User: The target is an N-acetyltransferase from Sphaerotilaceae, possibly just one domain of it. The site mixes arginines, which are charged at the tip but greasy along the stem, with small polar residues and exposed hydrophobic ones. How should an antibody Fv divide its charged, aromatic and aliphatic side chains over such a surface?

Target sequence: MNPPVQHNPDQNRFECSLQGALALCQYRRRDGGVDFVHTEVPEALSGQGVAAAMVRQALEWARSEGLSVRPLCSYVASYMRRHPETQDLLERGA

Starting Fv: VH: EVQLLESGGDLIQPGGSLRLSCAASGVTISDDEMSWVRQAPGKGLEWVSIIYLDDFTEYADSVKGRFTISRDNSKNTLYLQMHSLRAEDTAVYYCARNVFLDEDIVWGKGTTVTVSS VL: DIVMTQSPSFLSASVGDRVTITCRASQGVFFFLAWYQQKPGKAPKLLIQAIDILQSGVPSRFSGSGSGTEFTLTISSLQPEDFATYYCQQLFSDPLTFGQGTKVEIK

In silico complex, binder last:
């Protein structure tokens, strides 16, 4: 079952509101790129695949927008390391 | 404001067991990857273990099978359970969280484990 | 395992000097590279993440650069309080290895 992930572009985040709790994956846009800066899952939502679902949708969105990615939070960094199909999104060095 | 405080380090004989604790304040440990890093006397830093947001764990080969990382989110505390301790496990053990851009960097002050007859 | 090799292992410099420390990875680590400072008897302090992102409270004389397998920490004008050991760490692949350290001494 997929957690109900929503993109909140006004607050620069992907989020999942479930059981009265809010999980989020926060980003910051740059010209041609995106930095993922914070991922947070409350204890009440732990173990339900919420972080993975948010990150998967966030990276799909970045791909659809043609954005390169800097994973500046540990979860997104770990996710991209463990999912080689996402690594083409990694921003190349200057 | 953000603090990590390790405890549980002791002098212990080879083959013994210890559990290290890392109490966190000003931060919620379930929101970040948490690591243990150690430093033997006069040596460099050595990564020991990590626990991810989804509770997957990884270990350095030198401790795999003997050490277990865990956390108790209700106590906001990270643990390192150590078994079958060896002289080469003698070190200061630090807990640390990965921190990005808008948050203070936090390493604990360390707790000392000495494994000696 | 990704091996991180720092050079030099130690250096001696005067206050005001520009100091450069190099970290080489045995394979590419993308942006997953951090720099730490450790003073004697103290826990390490994160200086730089993601190659070049300076952490809050770190003096602007510290900077990072590099790509692929070669990375550099630079102190533009060495100060007496910069006497410390510096470590790089790759955060790309477990085990998340550190370089062996670079000890900076003030002449």
């Amino acid at each position: 079952m997929n957690p109900p992930v929503q993109h909140n572009p006004d607050q620069n985040r992907f989020e999942c509101s479930l059981q009265g709790a809010l999980a989020l994956c926060q980003y910051r846009r740059r010209d041609g790129g995106v930095d993922f800066v914070h991922t947070e899952v409350p204890e009440a939502l732990s173990g339900q695949g919420v972080a993975a679902a948010m990150v998967r949708q966030a990276l799909e969105w970045a791909r659809s927008e043609g954005l390169s990615v800097r994973p500046l939070c540990s979860y997104v960094a770990s996710y991209m390391r463990r999912h080689p199909e996402t690594q083409d999104l990694l921003e190349r060095g200057a | 404001e953000v603090q990590l405080l390790e405890s549980g380090g002791d002098l212990i004989q080879p083959g013994g067991s210890l559990r290290l604790s890392c109490a966190a304040s000003g931060v919620t440990i379930s929101d970040d990857e948490m690591s243990w890093v150690r430093q033997a006397p006069g040596k460099g830093l050595e990564w020991v273990s990590i626990i991810y947001l989804d509770d997957f764990t990884e270990y350095a080969d030198s401790v795999k099978g003997r050490f277990t990382i865990s956390r108790d989110n209700s106590k906001n505390t990270l643990y390192l359970q150590m078994h079958s301790l060896r002289a080469e496990d003698t070190a200061v053990y630090y807990c640390a969280r990965n921190v990005f851009l808008d948050e203070d960097i936090v390493w604990g002050k360390g707790t000392t484990v000495t494994v000696s007859s | 395992d990704i091996v991180m090799t720092q050079s030099p292992s130690f250096l001696s410099a005067s206050v005001g000097d520009r100091v450069t420390i190099t970290c080489r990875a045995s394979q590419g680590v993308f942006f997953f590279l951090a720099w730490y400072q450790q003073k004697p008897g103290k826990a390490p302090k994160l200086l730089i993440q993601a190659i070049d992102i300076l952490q809050s409270g770190v003096p602007s004389r510290f900077s990072g650069s590099g790509s692929g397998t070669e990375f550099t920490l630079t102190i533009s004008s060495l100060q007496p309080e910069d006497f410390a050991t510096y470590y790089c760490q790759q955060l790309f692949s477990d085990p998340l290895t550190f370089g062996q350290g670079t000890k900076v001494e003030i002449k």

Model: Comparing mutants with the running best, initially the starting Fv, offers clues. All structures and changes in binding here are predictions, not measurements. Numbering is sequential along each chain, and residues not marked heavy-chain or light-chain belong to the target.

User: What does heavy-chain L53F/L101F with light-chain F31L do?

Model: Computed binding goes up, making this the running best. In CDR-H2, heavy-chain Phe53 gives up the leucine's contact with Thr39 but spreads over Ser74, Tyr75 and Ser78. In CDR-H3, heavy-chain Phe101 keeps Leu72 and adds Ala77. Light-chain Leu31, in CDR-L1, retains Arg70 and trades the Glu91–Gly93 stretch for Pro71. Broader heavy-chain rings may cover the surface better, though no mutation can be credited alone.

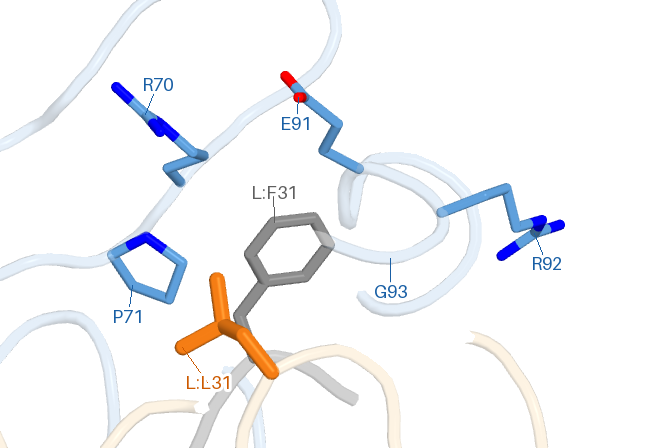
Light-chain F31L near target Arg70, Pro71 and Glu91, with the old side chain gray, the new one orange and target residues blue. Each close-up shows one of several predicted models, with close polar atoms joined by dashes; the text follows the consensus of the predictions, so the two can differ.

User: And heavy-chain F53P/D54F/F100I?

Model: The predicted effect is negative. Heavy-chain Pro53 holds only Tyr75, and heavy-chain Phe54 exchanges a salt bridge to Arg82 for nonpolar contact with Ala51 and Tyr75. Heavy-chain Ile100 loses the backbone hydrogen bond to Ser74. The new hydrophobic contacts apparently cannot repay those losses.

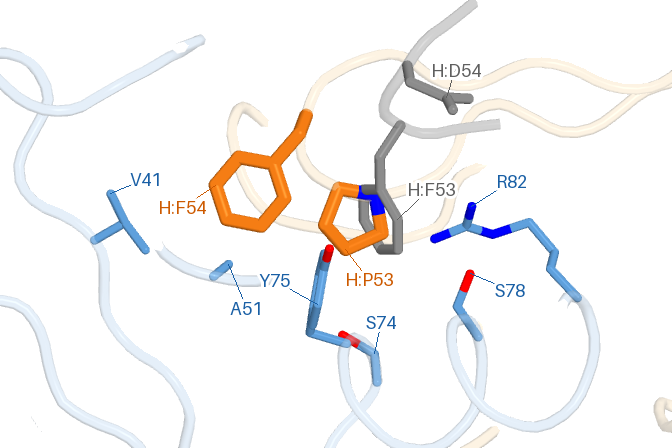
Heavy-chain F53P/D54F beside target Ala51, Tyr75 and Arg82.

User: What about heavy-chain F100W with light-chain F30D/F92P?

Model: It is a poorer predicted binder. Heavy-chain Trp100 reaches Ala77 but drops the Ser74 hydrogen bond. Light-chain Asp30 pairs with Arg92 at the expense of hydrophobic contact with Leu90. In CDR-L3, light-chain Pro92 loses both Gln87 and a backbone hydrogen bond to Arg81.

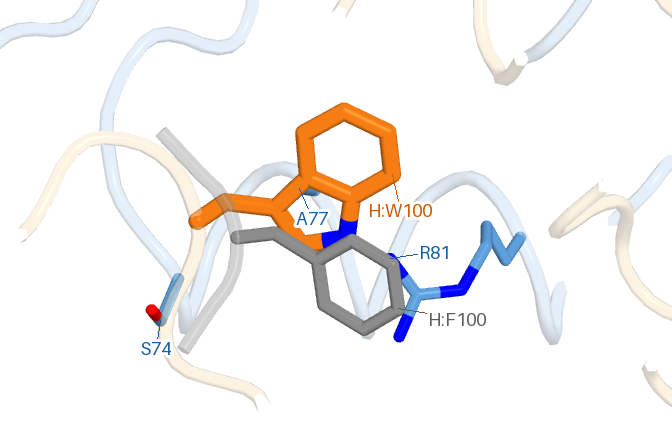
Heavy-chain F100W with target Ser74, Ala77 and Arg81.

User: How does heavy-chain Y52E/F101W with light-chain F30Y fare?

Model: Computed binding is about level, so the running best stays. Heavy-chain Glu52 forms salt bridges to Arg81 and Arg82, replacing the tyrosine's hydrogen bond and ring contact. Heavy-chain Trp101 keeps Leu72 but loses Ala77, while light-chain Tyr30 keeps Leu90 but loses Arg92. Charge pairing may offset the reduced packing.

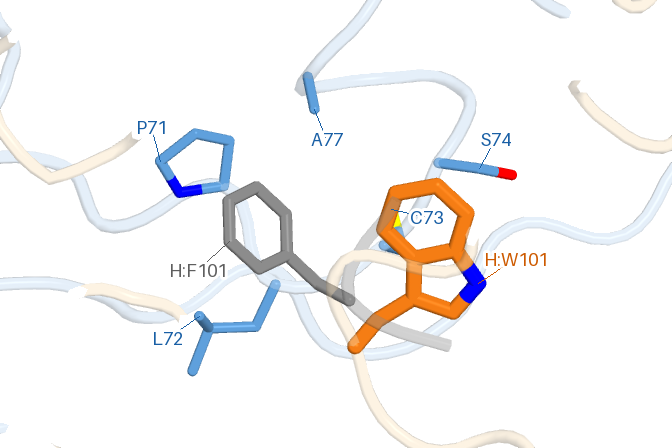
Heavy-chain F101W near target Leu72 and Ala77.

User: Heavy-chain F56Y with light-chain L91Y/F92L?

Model: This is computed to be favorable and becomes the running best. Heavy-chain Tyr56 still lies against Arg82, and light-chain Tyr91 preserves the backbone hydrogen bond to Arg81. Light-chain Leu92 loses its own bond to Arg81 and only grazes Gln87. Elsewhere, heavy-chain Asp31 gains a hydrogen bond to Ser46, heavy-chain Tyr52 meets Ser78, and light-chain Leu96 meets Arg81. Other contacts disappear, but the benefit may lie in this resettling.

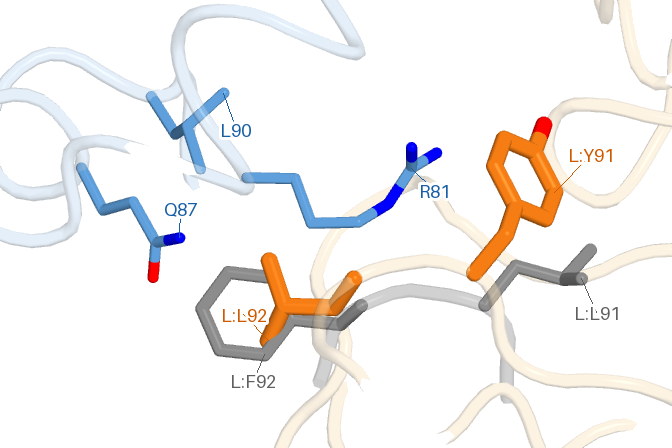
Light-chain L91Y/F92L with target Arg81, Gln87 and Leu90.

User: What happens with heavy-chain Y52L and light-chain F32A/L92M?

Model: Computed binding goes down sharply, and no reliable pose emerges. Leucine cannot reproduce the hydrogen bond from heavy-chain Tyr52 to Arg81, and alanine removes the light-chain ring covering Pro71, Ala77 and Leu90. Weakening two anchors together could explain it, although the methionine's part is unknown.

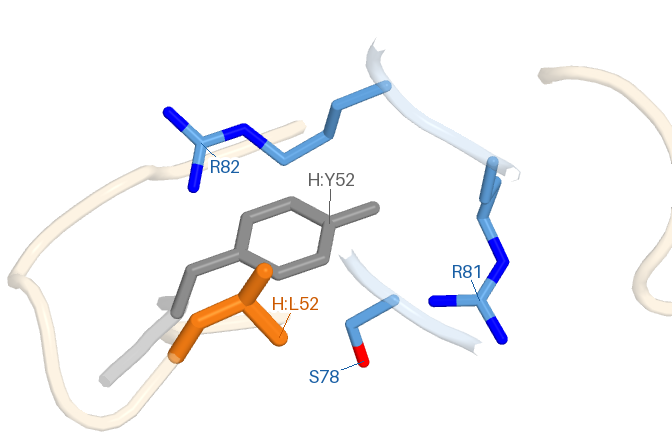
Heavy-chain Y52L, overlaid on the earlier pose, with target Ser78, Arg81 and Arg82.

User: And heavy-chain F53A with light-chain L31I/I51F?

Model: The combination is computed to be unfavorable. Light-chain Ile31 adds Pro71 to its Arg70 contact, and light-chain Phe51, in CDR-L2, adds Gly93 to Ala94. Heavy-chain Ala53, however, scarcely reaches Tyr75, and losing that aromatic pairing plausibly outweighs both additions.

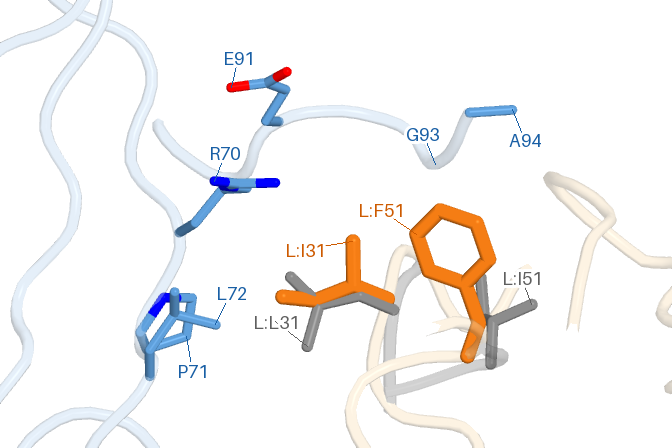
Light-chain L31I/I51F near target Arg70, Pro71, Gly93 and Ala94.

User: What about heavy-chain F53L/Y56E with light-chain I51K?

Model: Computed binding goes down. Heavy-chain Leu53 loses Tyr75, and light-chain Lys51 merely brushes Gly93 and Ala94. Heavy-chain Glu56 hardly meets Arg82, where the tyrosine rested: an opposite charge nearby does not guarantee a salt bridge.

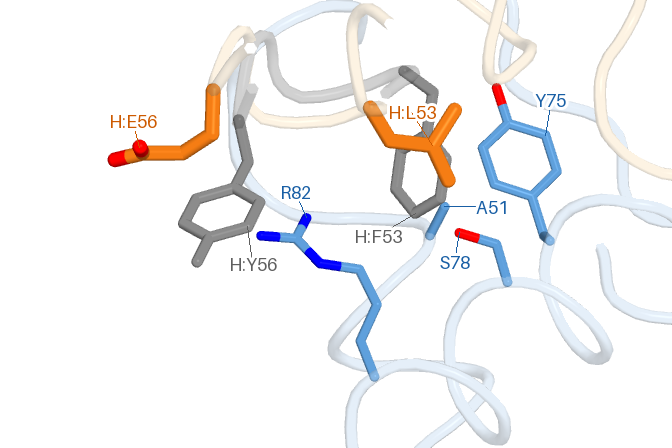
Heavy-chain F53L/Y56E with target Tyr75 and Arg82.

User: How does heavy-chain I50V/F53Y/Y56S compare?

Model: It is a poorer predicted binder. Heavy-chain Tyr53 adds a hydrogen bond to its contact with Tyr75, and heavy-chain Ser56 hydrogen-bonds to Arg82 in place of ring packing. Heavy-chain Val50 loses a faint touch on Arg81. Hydroxyls already bond well to water, so the new bonds may earn less than the lost packing costs.

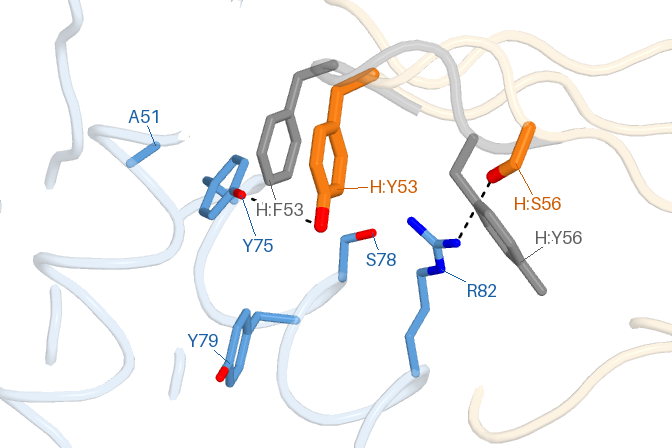
Heavy-chain F53Y/Y56S beside target Tyr75 and Arg82.

User: Heavy-chain F53R with light-chain F30W/D94G?

Model: The predicted effect is negative. Heavy-chain Arg53 contacts Ser74 as well as Tyr75, and light-chain Trp30 spans Leu90 and Arg92, while light-chain Gly94 loses the aspartate's slight contact with Arg81. Adding a positive charge and removing a negative one may suit this arginine-rich site badly.

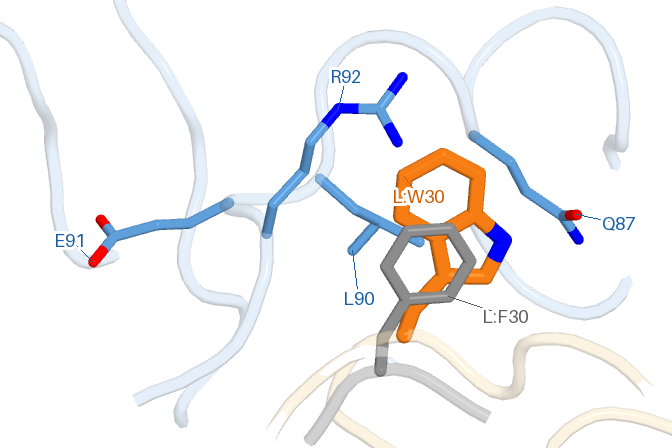
Light-chain F30W near target Leu90 and Arg92.

User: What does light-chain L92P do alone?

Model: Computed binding falls steeply. The leucine only skims Arg81, Gln87 and Leu90, and proline still skims Arg81, so lost contacts hardly explain the drop. Proline restricts the backbone and lacks an amide hydrogen, which may distort CDR-L3.

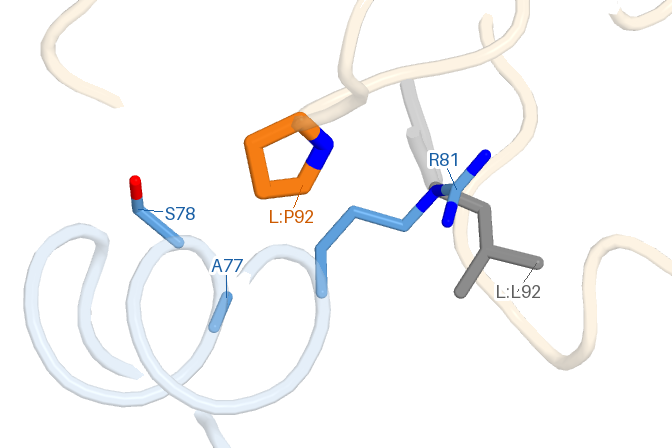
Light-chain L92P, with the previous binder overlaid on the new pose, near target Ala77, Ser78 and Arg81.

User: And light-chain I53V?

Model: The predicted effect is roughly neutral, and it is not kept. This CDR-L2 isoleucine is only at the fringe of Leu72, and the shorter valine loses that contact, which seems to be worth little.

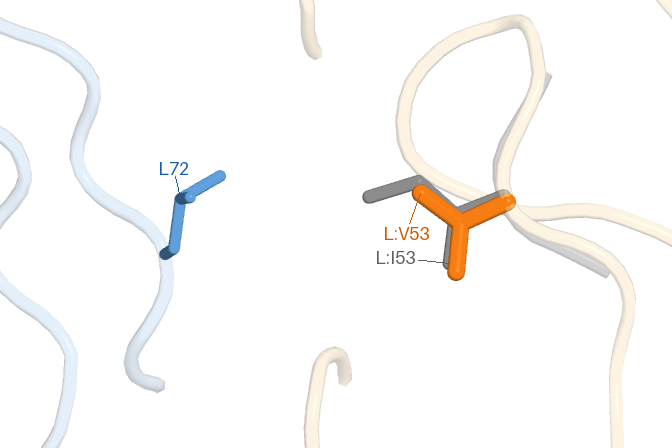
Light-chain I53V beside target Leu72.

User: What about heavy-chain I50V/Y56F with light-chain L96Y?

Model: This is computed to be unfavorable. Heavy-chain Val50 again loses Arg81, heavy-chain Phe56 stays against Arg82, and light-chain Tyr96 replaces nonpolar contact with Arg81 by a hydrogen bond. Heavy-chain Tyr52 also leaves Ser78. These modest shifts identify no clear cause.

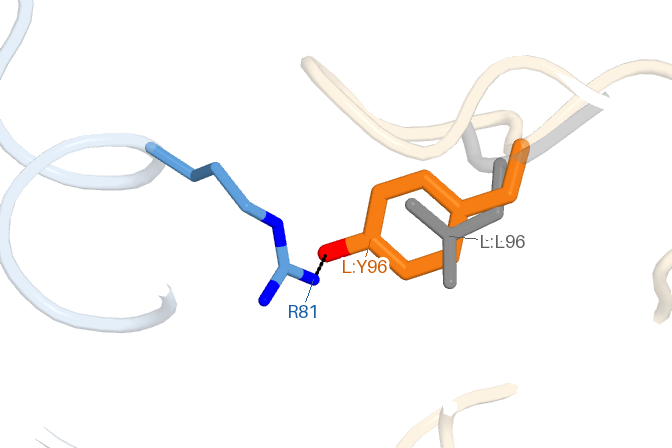
Light-chain L96Y with target Arg81.

User: How does heavy-chain D54Y fare?

Model: Computed binding goes down. The tyrosine settles against Tyr75, but the aspartate's salt bridge to Arg82 is gone. This single mutation echoes the earlier mutant carrying phenylalanine here, suggesting that the position is better used for charge pairing than for a ring.

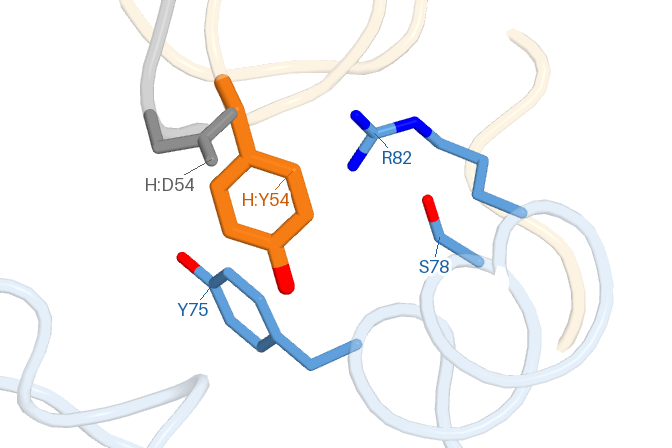
Heavy-chain D54Y near target Tyr75, Ser78 and Arg82.

User: And heavy-chain D31G/V99T/F101L?

Model: Computed binding hardly moves, so the running best stands. Heavy-chain Gly31, in CDR-H1, loses the Ser46 hydrogen bond, and heavy-chain Thr99 loosens contact with Ser74. Heavy-chain Leu101 leaves Pro71, Leu72 and Cys73 and just brushes Glu40. The contacts do not explain why so much loss is tolerated.

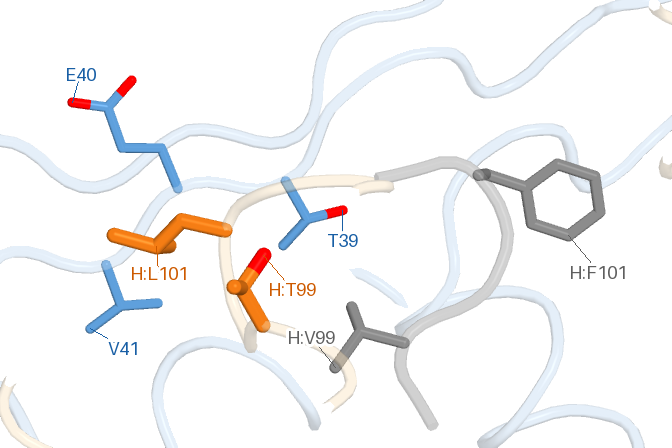
Heavy-chain V99T/F101L, with the previous binder overlaid on the new pose, near target Thr39, Glu40 and Val41.

User: What does light-chain F32L do?

Model: It is a better predicted binder and becomes the running best. The leucine keeps Pro71 and Leu90 but releases Ala77. Heavy-chain Phe101 trades Cys73 for Val37 and gains a backbone-to-backbone hydrogen bond with Leu72, while light-chain Leu31 reaches Leu90. A smaller hydrophobic side chain seems to let its neighbors sit closer.

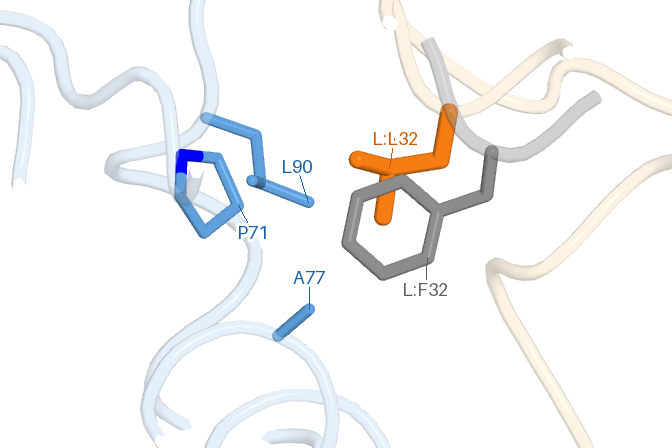
Light-chain F32L with target Pro71, Ala77 and Leu90.

User: Heavy-chain V99Y with light-chain L31N/S93E?

Model: Computed binding is essentially unchanged, and the mutant is not carried forward. Light-chain Asn31 loses Leu90 but hydrogen-bonds to the backbone of Val69 and Glu91, perhaps an even exchange. Like their predecessors, heavy-chain Tyr99 and light-chain Glu93 only graze Ser74 and Arg81, respectively.

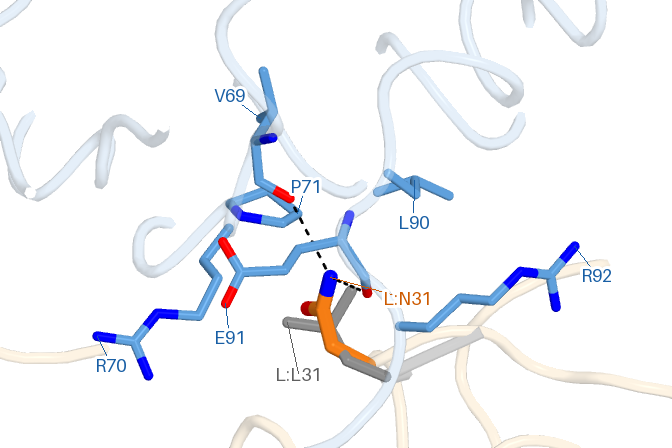
Light-chain L31N near target Val69, Arg70, Leu90 and Glu91.

User: What about heavy-chain Y56R/V99E with light-chain F30L?

Model: The predicted effect is negative. Heavy-chain Arg56 puts a positive charge beside Arg82, where the tyrosine lay, so repulsion is a likely contributor. Heavy-chain Glu99 loses faint contacts with Cys73 and Ser74. Light-chain Leu30 keeps Leu90 and adds Arg92, but a backbone hydrogen bond between light-chain Gly66 and Ala94 disappears.

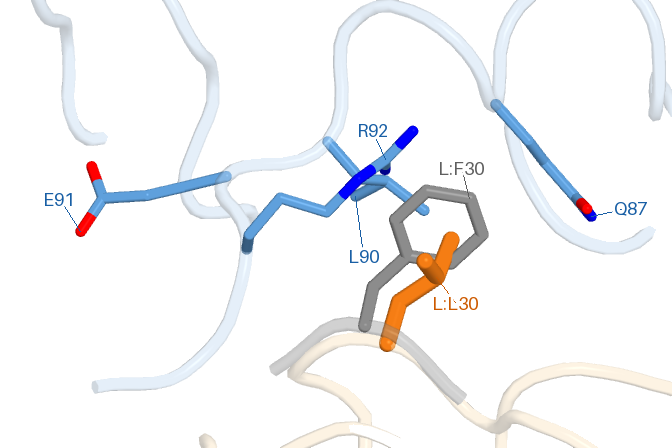
Light-chain F30L near target Leu90 and Arg92.

User: Which design is best overall?

Model: The one combining heavy-chain L53F/F56Y/L101F with light-chain F31L/F32L/L91Y/F92L, a far better predicted binder than the start.

Its sequence: VH: EVQLLESGGDLIQPGGSLRLSCAASGVTISDDEMSWVRQAPGKGLEWVSIIYFDDYTEYADSVKGRFTISRDNSKNTLYLQMHSLRAEDTAVYYCARNVFFDEDIVWGKGTTVTVSS VL: DIVMTQSPSFLSASVGDRVTITCRASQGVFLLLAWYQQKPGKAPKLLIQAIDILQSGVPSRFSGSGSGTEFTLTISSLQPEDFATYYCQQYLSDPLTFGQGTKVEIK

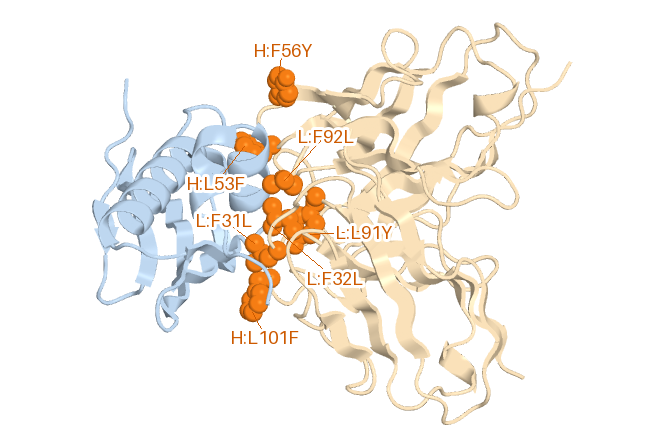
The final complex, with the target pale blue, the binder pale orange and side chains differing from the start as orange spheres.

User: So what does this target want from a binder?

Model: Around Arg81 and Arg82, the predictions favor acids for the charged tips and rings alongside. Heavy-chain Glu33 and Asp54 supply the salt bridges, and heavy-chain Tyr52 and Tyr56 the rings. Light-chain Tyr91 adds a backbone hydrogen bond to Arg81, and light-chain Leu96 a nonpolar contact.

On the hydrophobic patches, they favor heavy-chain Phe53 against Tyr75, heavy-chain Phe101 against Val37 and Leu72, and light-chain Phe30, Leu31 and Leu32 around Pro71 and Leu90. Bigger is not always better, since leucine outperforms phenylalanine at light-chain position 32. Most other preferences come from combined mutations and are less certain, and some mutants altering heavy-chain Phe101 or light-chain Leu31 come out level.

The predictions argue most directly against proline at light-chain position 92 and against swapping heavy-chain Asp54 for a ring. More tentatively, they discourage positive charge near the arginines, trading ring contacts for small side chains, and trimming heavy-chain Tyr52 and light-chain position 32 together.